Antibody side chains against a nucleotidyl transferase domain

A lone tryptophan sits on a helix of this target, a polymerase nucleotidyl transferase domain-containing protein. The site around it includes nonpolar side chains, a short loop, a cluster of aspartates and several arginines. The binder is an antibody Fv.

Target: MLTHDLIQAAVQKLVALAHPTRVILFGSYARGEAGEDSDIDLLVVEPRVENRGAEMVRLRRAIGRVGTGVDVLVYSEEEVARRGQVPGTVIYWALREGKTLYDARA

Starting design: VH: QVQLVQSGAEVKKPGASVKVSCKASGYTSRYVFTNWMRQAPGQGLEWMGWIDKTYAKKKYADKFQGRVTFTLDTSISTAYMELSRLRSDDTAVYYCARQDMLEGVVDYWGQGTLVTVSS VL: DVVMTQSPLSLPVTLGQPASISCRSSQSLEVSEGDIYLHWYLQKPGQSPQLLIYKASNRASGVPDRFSGSGSGTDFTLKISRVEAEDVGVYYCMQALQDPLTFGQGTKLEIK

Every structure and every effect on binding here is computed, not measured. Antibody residues carry a VH or VL label and target residues do not, with numbering sequential along each chain. Each design is made from, and compared with, the best so far, called the template.

1. VL Y37N shortens a CDR-L1 tyrosine that rests against the target's Val86. Predicted binding is far weaker, and the antibody cannot be placed reliably. Asparagine is probably too small and polar to cover the valine as the ring does.

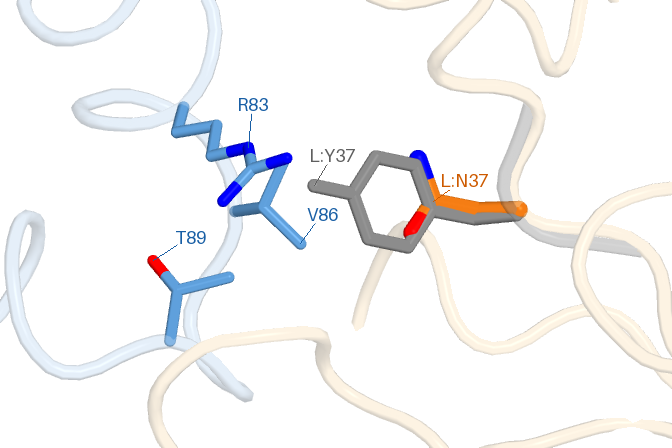
VL Y37N, laid onto the template's pose near Arg83, Val86 and Thr89, with the old side chain gray, the new one orange and target residues blue. Throughout, dashed lines are the polar contacts of just the one model drawn; the description keeps to bonds found in a majority of the models.

2. VH T54Y enlarges a CDR-H2 threonine with a backbone hydrogen bond to Arg31, while VL Y37R replaces the ring on Val86. The pair is computed to be highly unfavorable, leaving no trustworthy pose. Losing VL Tyr37 may be explanation enough, so the effect of the VH change is unknown.

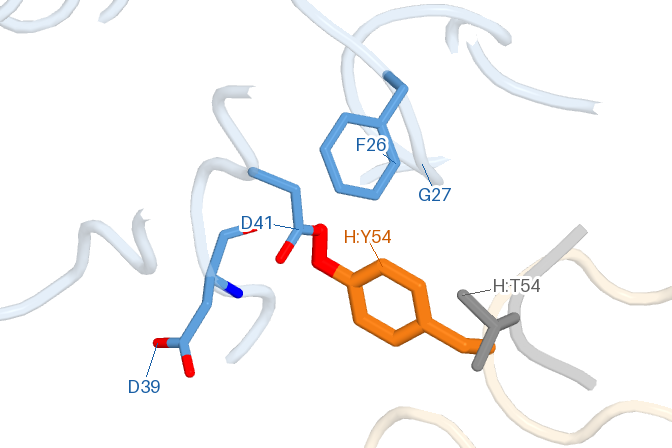
VH T54Y beside Phe26, Gly27, Asp39 and Asp41.

3. In CDR-H1, VH R30Q removes salt bridges to Asp39, Asp41 and Asp71, and VH F33D replaces a ring touching Trp93. Predicted affinity decreases sharply, and the complex has no dependable arrangement. Lost charge pairing, a carboxylate in nonpolar surroundings, or both could be responsible.

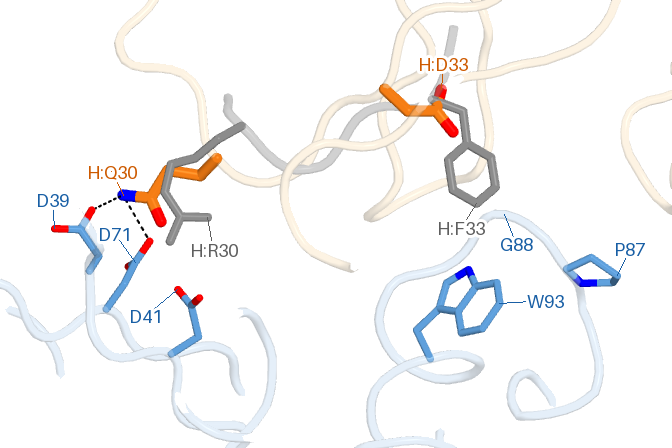
VH R30Q and VH F33D with Asp39, Asp41, Asp71 and Trp93.

4. VH M101D alters a CDR-H3 methionine that lies against Thr89 and Val90 and hydrogen-bonds to Val90, backbone to backbone. The design is predicted to bind much more weakly, and its position on the target is uncertain. Aspartate would likely give up the methionine's packing and bury a charge that prefers water.

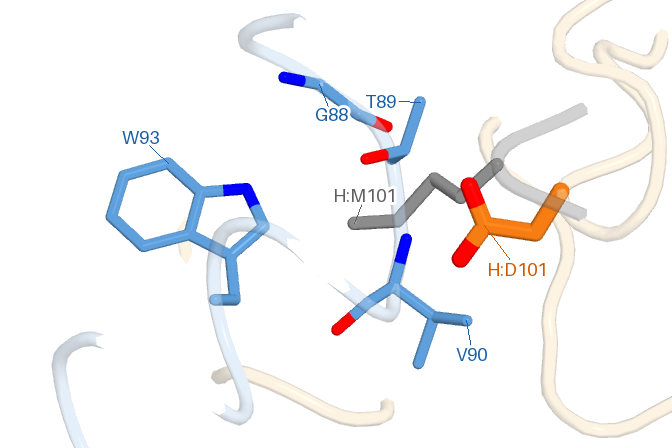
VH M101D near Gly88, Thr89, Val90 and Trp93.

5. VH Y55F takes the hydroxyl off a CDR-H2 ring nestled among Phe26, Val90 and Trp93. Predicted affinity increases greatly, and this becomes the template. The phenylalanine keeps those neighbors and also reaches Ala94 and Glu97, suggesting that a plain ring settles better into this largely nonpolar pocket. Elsewhere, VH Phe33 meets Gly88, VH Ala56 meets Arg31, and VH Tyr31 trades packing against Val90 for Asp41.

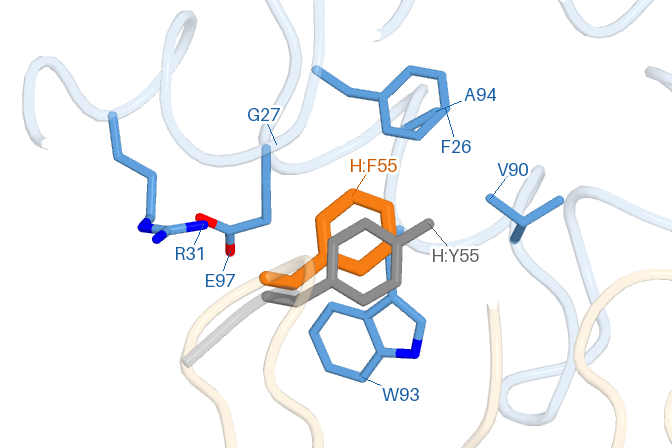
VH Y55F among Phe26, Val90, Trp93, Ala94 and Glu97.

6. VH Y31L replaces a CDR-H1 tyrosine that contacts Phe26, Asp41 and Leu73 and hydrogen-bonds to Asp41. The design underperforms in silico. Leucine touches only Leu73 and Val90, and VH Met101 slips off Thr89. Tyrosine seems better suited to this mixed surface, offering a ring to the nonpolar residues and a hydroxyl to the acid.

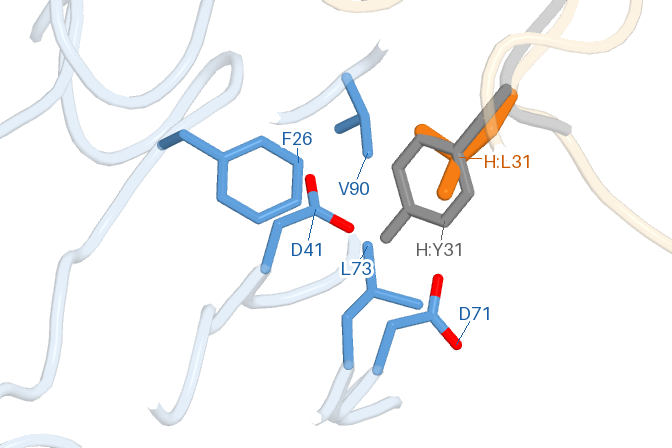
VH Y31L with Phe26, Asp41, Leu73 and Val90.

7. VH F55L replaces the ring in the Trp93 pocket, and VH K57G removes a lysine that lies along Trp93 and pairs with Glu97. Predicted binding is much weaker. Leucine retains Phe26 and Trp93 and adds a backbone hydrogen bond to Arg31, but loses Val90, Ala94 and Glu97, while glycine makes no lasting contact. Both changes plausibly uncover the helix, though their shares cannot be separated.

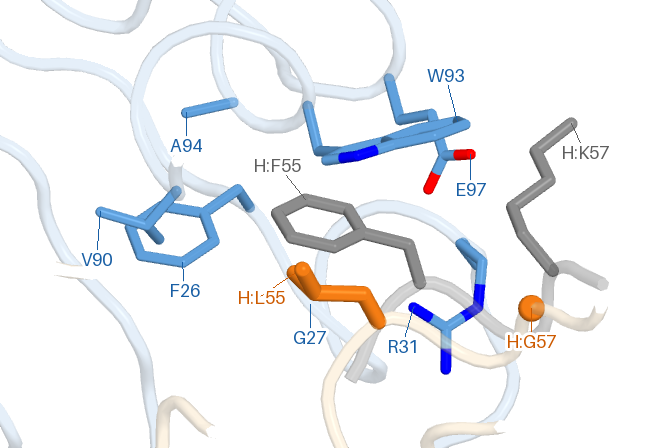
VH F55L and VH K57G near Phe26, Val90, Trp93 and Glu97.

8. VH T54I changes the threonine that touches Phe26 and bonds to Arg31, and VL D99F changes a CDR-L3 aspartate that only grazes Pro87. The design is predicted to bind more tightly, and both changes join the template. Isoleucine preserves the threonine's contacts, while phenylalanine lies against Pro87 and Gly88. Rings often pack well on proline, which could explain the gain, but neither change is tested alone.

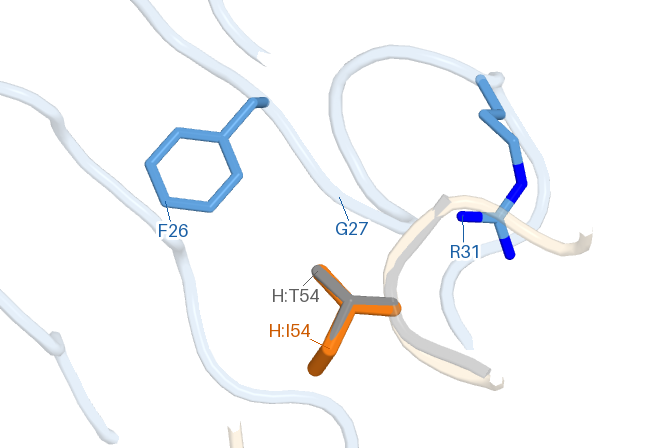
VH T54I beside Phe26, Gly27 and Arg31.

9. VH F33Y adds a hydroxyl to the ring resting on Gly88. The change is computed to be unfavorable. Tyrosine keeps that contact and even forms hydrogen bonds to Trp93 and the Pro87 backbone, so the contacts do not explain the loss. Perhaps those bonds fail to repay the cost of taking the hydroxyl out of water.

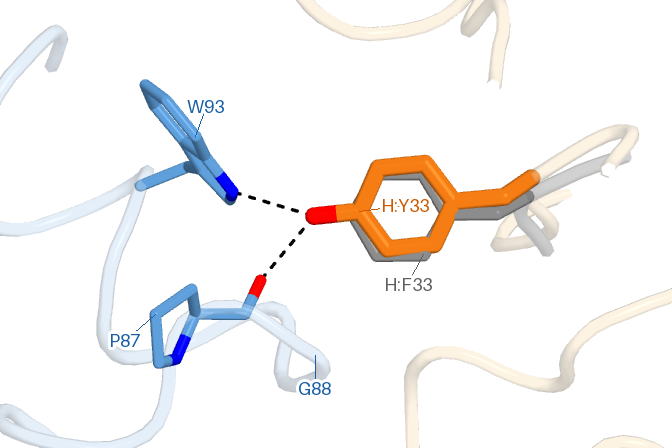
VH F33Y with Pro87, Gly88 and Trp93.

10. VH L102F enlarges a CDR-H3 leucine that touches Leu73 and makes backbone hydrogen bonds to Tyr75 and Arg83. Predicted affinity is about the same, so the template keeps leucine. The new ring and VH Tyr31 both reach Val90, but the Tyr75 bond goes, as does the contact of VH Met101 with Thr89. Gains and losses may cancel.

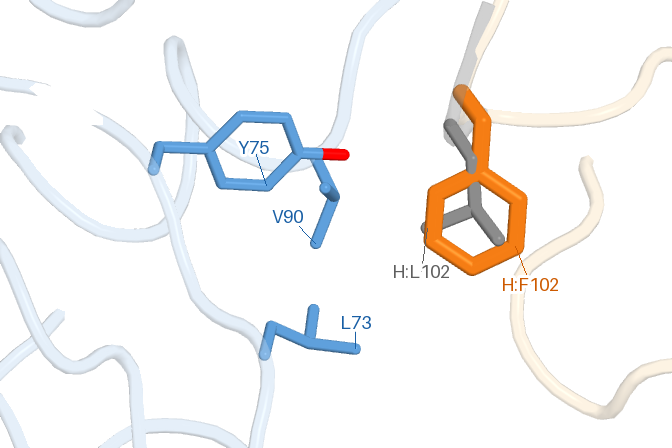
VH L102F near Leu73, Tyr75 and Val90.

11. VL L97I reshapes a CDR-L3 leucine at the fringe of Val86 and Pro87. The design ties with the template in silico and is not kept. Isoleucine is just as loosely engaged, so moving the branch point probably matters little.

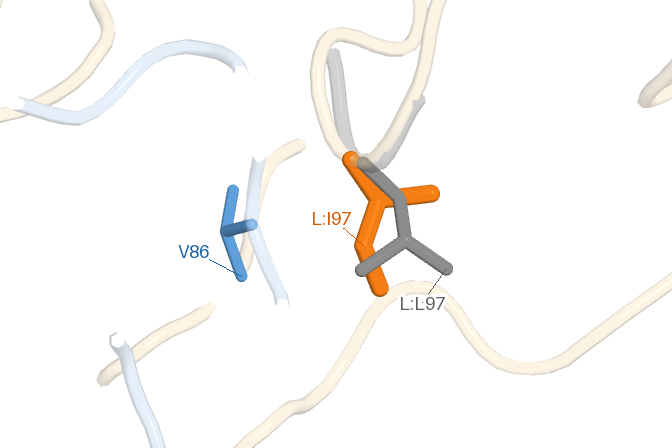
VL L97I beside Val86.

12. VL L97M puts a longer, more flexible chain in place of that same leucine near Val86 and Pro87. Predicted binding is essentially unchanged, and leucine stays. Methionine also merely brushes the loop, suggesting that extra reach has little to offer here.

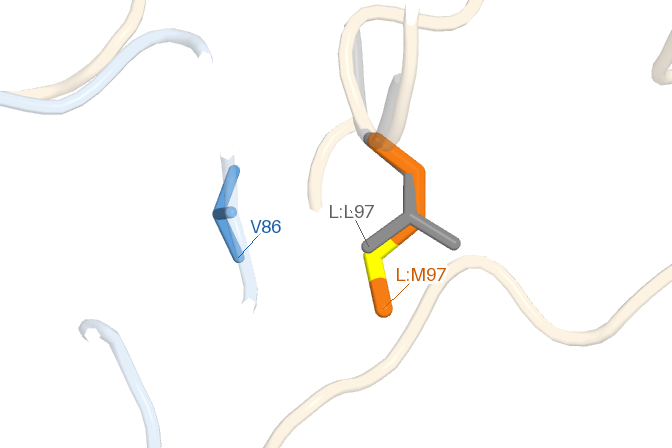
VL L97M beside Val86.

13. VH Y31E replaces the tyrosine on Phe26, Asp41 and Leu73, while VH L102V shortens the leucine on Leu73. Predicted affinity decreases steeply. Glutamate finds a salt bridge with Arg60 but sits close to the negative Asp71, and valine contacts Arg52 and Tyr75. Neither covers Leu73, so lost packing and charge repulsion may both contribute.

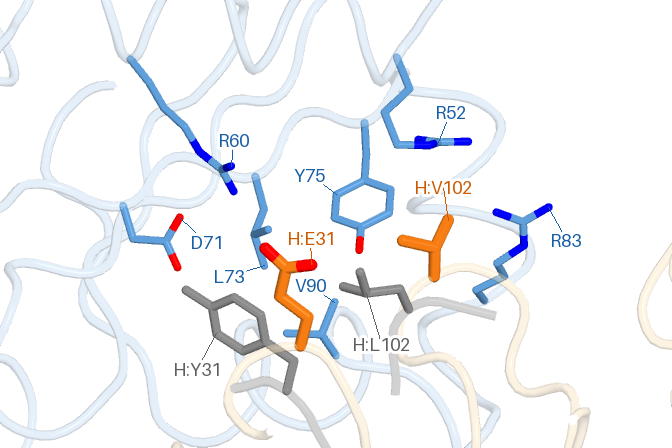
VH Y31E and VH L102V with Arg52, Arg60, Asp71, Leu73 and Tyr75.

14. VH E103D shortens a CDR-H3 glutamate paired with Arg52 and Arg83, and VL L97V trims the leucine skirting Val86 and Pro87. The pair is computed to be neutral and is not carried forward. Aspartate loses the salt bridges and scarcely reaches Arg83, while valine remains peripheral. Those bridges apparently add little, perhaps because water competes for the charges.

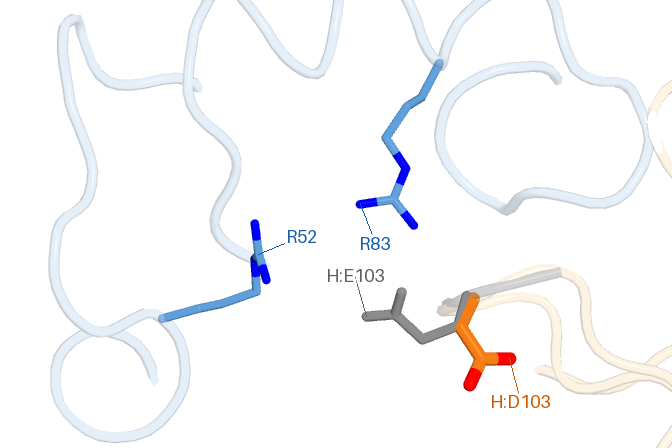
VH E103D near Arg52 and Arg83.

15. VL A96R puts a long, positive side chain in place of a CDR-L3 alanine in faint contact with Val86. Predicted binding is weaker. Arginine hydrogen-bonds to the Pro87 backbone, but VL Asp35 loses its salt bridge to Arg83, VH Phe55 leaves Glu97, and VH Met101 leaves Thr89. Accommodating the arginine seems to disturb the wider interface.

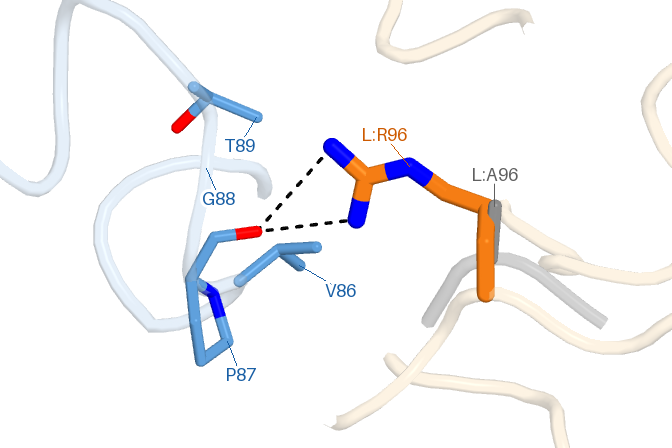
VL A96R along Val86, Pro87, Gly88 and Thr89.

16. VH R30H replaces the arginine bridging Asp39, Asp41 and Asp71. Predicted affinity holds about level, and the template retains arginine. Histidine offers just a hydrogen bond to Asp71, so the salt bridges appear dispensable. This casts suspicion on VH F33D in design 3, although glutamine need not behave like histidine.

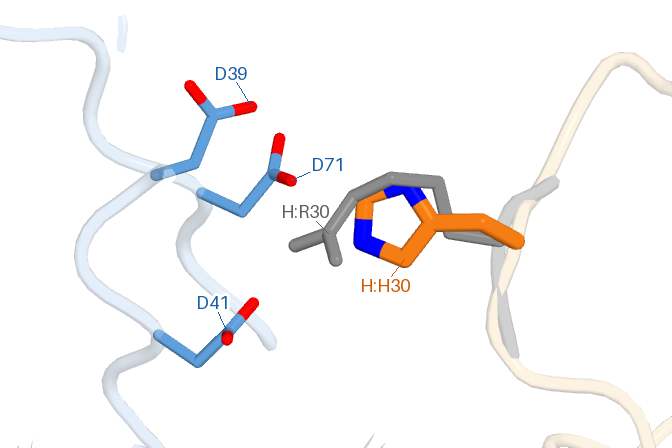
VH R30H facing Asp39, Asp41 and Asp71.

17. VH G104N adds a side chain to a CDR-H3 glycine that hardly meets Gly88. The design outperforms the template in silico and replaces it. Asparagine fits against Gly88, and VH Tyr31 and VH Leu102 both gain contact with Val90. Closer packing on the loop likely outweighs the loss of the bonds from VH Leu102 and VH Glu103 to Arg83.

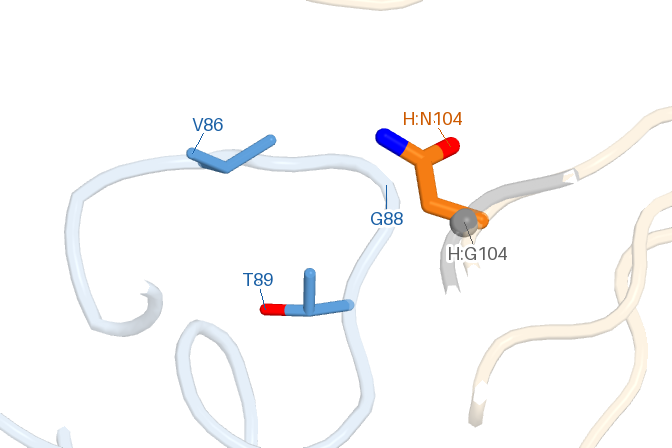
VH G104N near Val86, Gly88 and Thr89.

18. VH F55Y returns the hydroxyl to the ring in the Trp93 pocket, and VL D35R reverses the charge of a CDR-L1 aspartate paired with Arg82 and Arg83. The design is predicted to bind more weakly. Tyrosine hydrogen-bonds to the Val90 backbone but loses packing with Val90, Ala94 and Glu97, while arginine pairs with Glu79 yet lies against the positive Arg83. Design 5 suggests that the hydroxyl is costly, and repulsion may add to it.

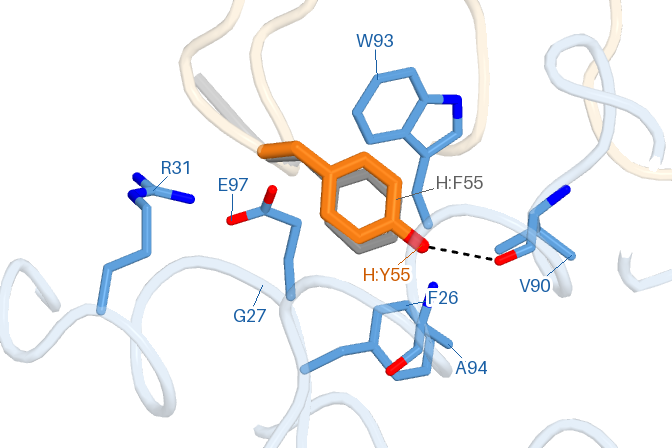
VH F55Y among Phe26, Val90, Trp93, Ala94 and Glu97.

The best of the series is design 17, which carries VH T54I, VH Y55F, VH G104N and VL D99F. Its predicted binding is far stronger than the start's, and its interface is modelled with confidence.

Final design: VH: QVQLVQSGAEVKKPGASVKVSCKASGYTSRYVFTNWMRQAPGQGLEWMGWIDKIFAKKKYADKFQGRVTFTLDTSISTAYMELSRLRSDDTAVYYCARQDMLENVVDYWGQGTLVTVSS VL: DVVMTQSPLSLPVTLGQPASISCRSSQSLEVSEGDIYLHWYLQKPGQSPQLLIYKASNRASGVPDRFSGSGSGTDFTLKISRVEAEDVGVYYCMQALQFPLTFGQGTKLEIK

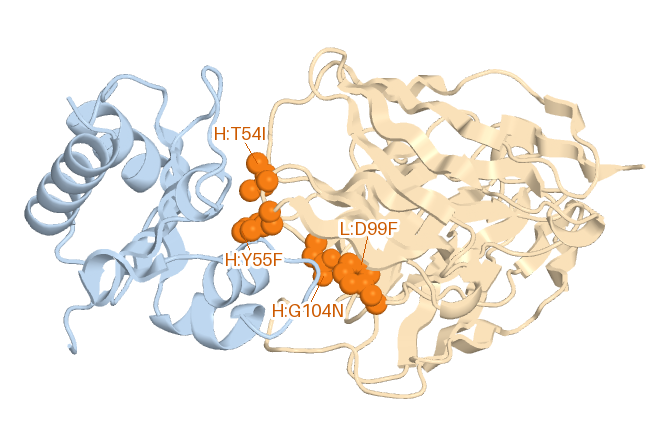
The final complex, with the target pale blue, the antibody pale orange and side chains that differ from the start as orange spheres.

What the predictions favor against this target is close, mostly nonpolar packing. The clearest preference is phenylalanine at VH 55, in the pocket formed by Phe26, Val90 and Trp93, with VH Trp50 and VH Lys57 also lining the tryptophan. Tyrosine suits VH 31, where Leu73 and Asp41 offer partners for both ring and hydroxyl. Along the stretch from Val86 to Val90, the predictions favor tyrosine at VL 37, methionine at VH 101, phenylalanine at VH 33 and asparagine over glycine at VH 104. VH Ile54 and VL Phe99 are supported as a pair.

The predictions disfavor trading these packing residues for short polar or charged ones, adding a hydroxyl at VH 33 or VH 55, and putting arginine at VL 96. Aspartate is the safer choice at VL 35, facing Arg82 and Arg83, though its reversal is never tested alone. There is more latitude for histidine at VH 30, phenylalanine at VH 102, aspartate at VH 103 and similar nonpolar chains at VL 97. Extra hydrogen bonds and salt bridges are a poor guide to predicted affinity here, so check first what a change does to the packing around it.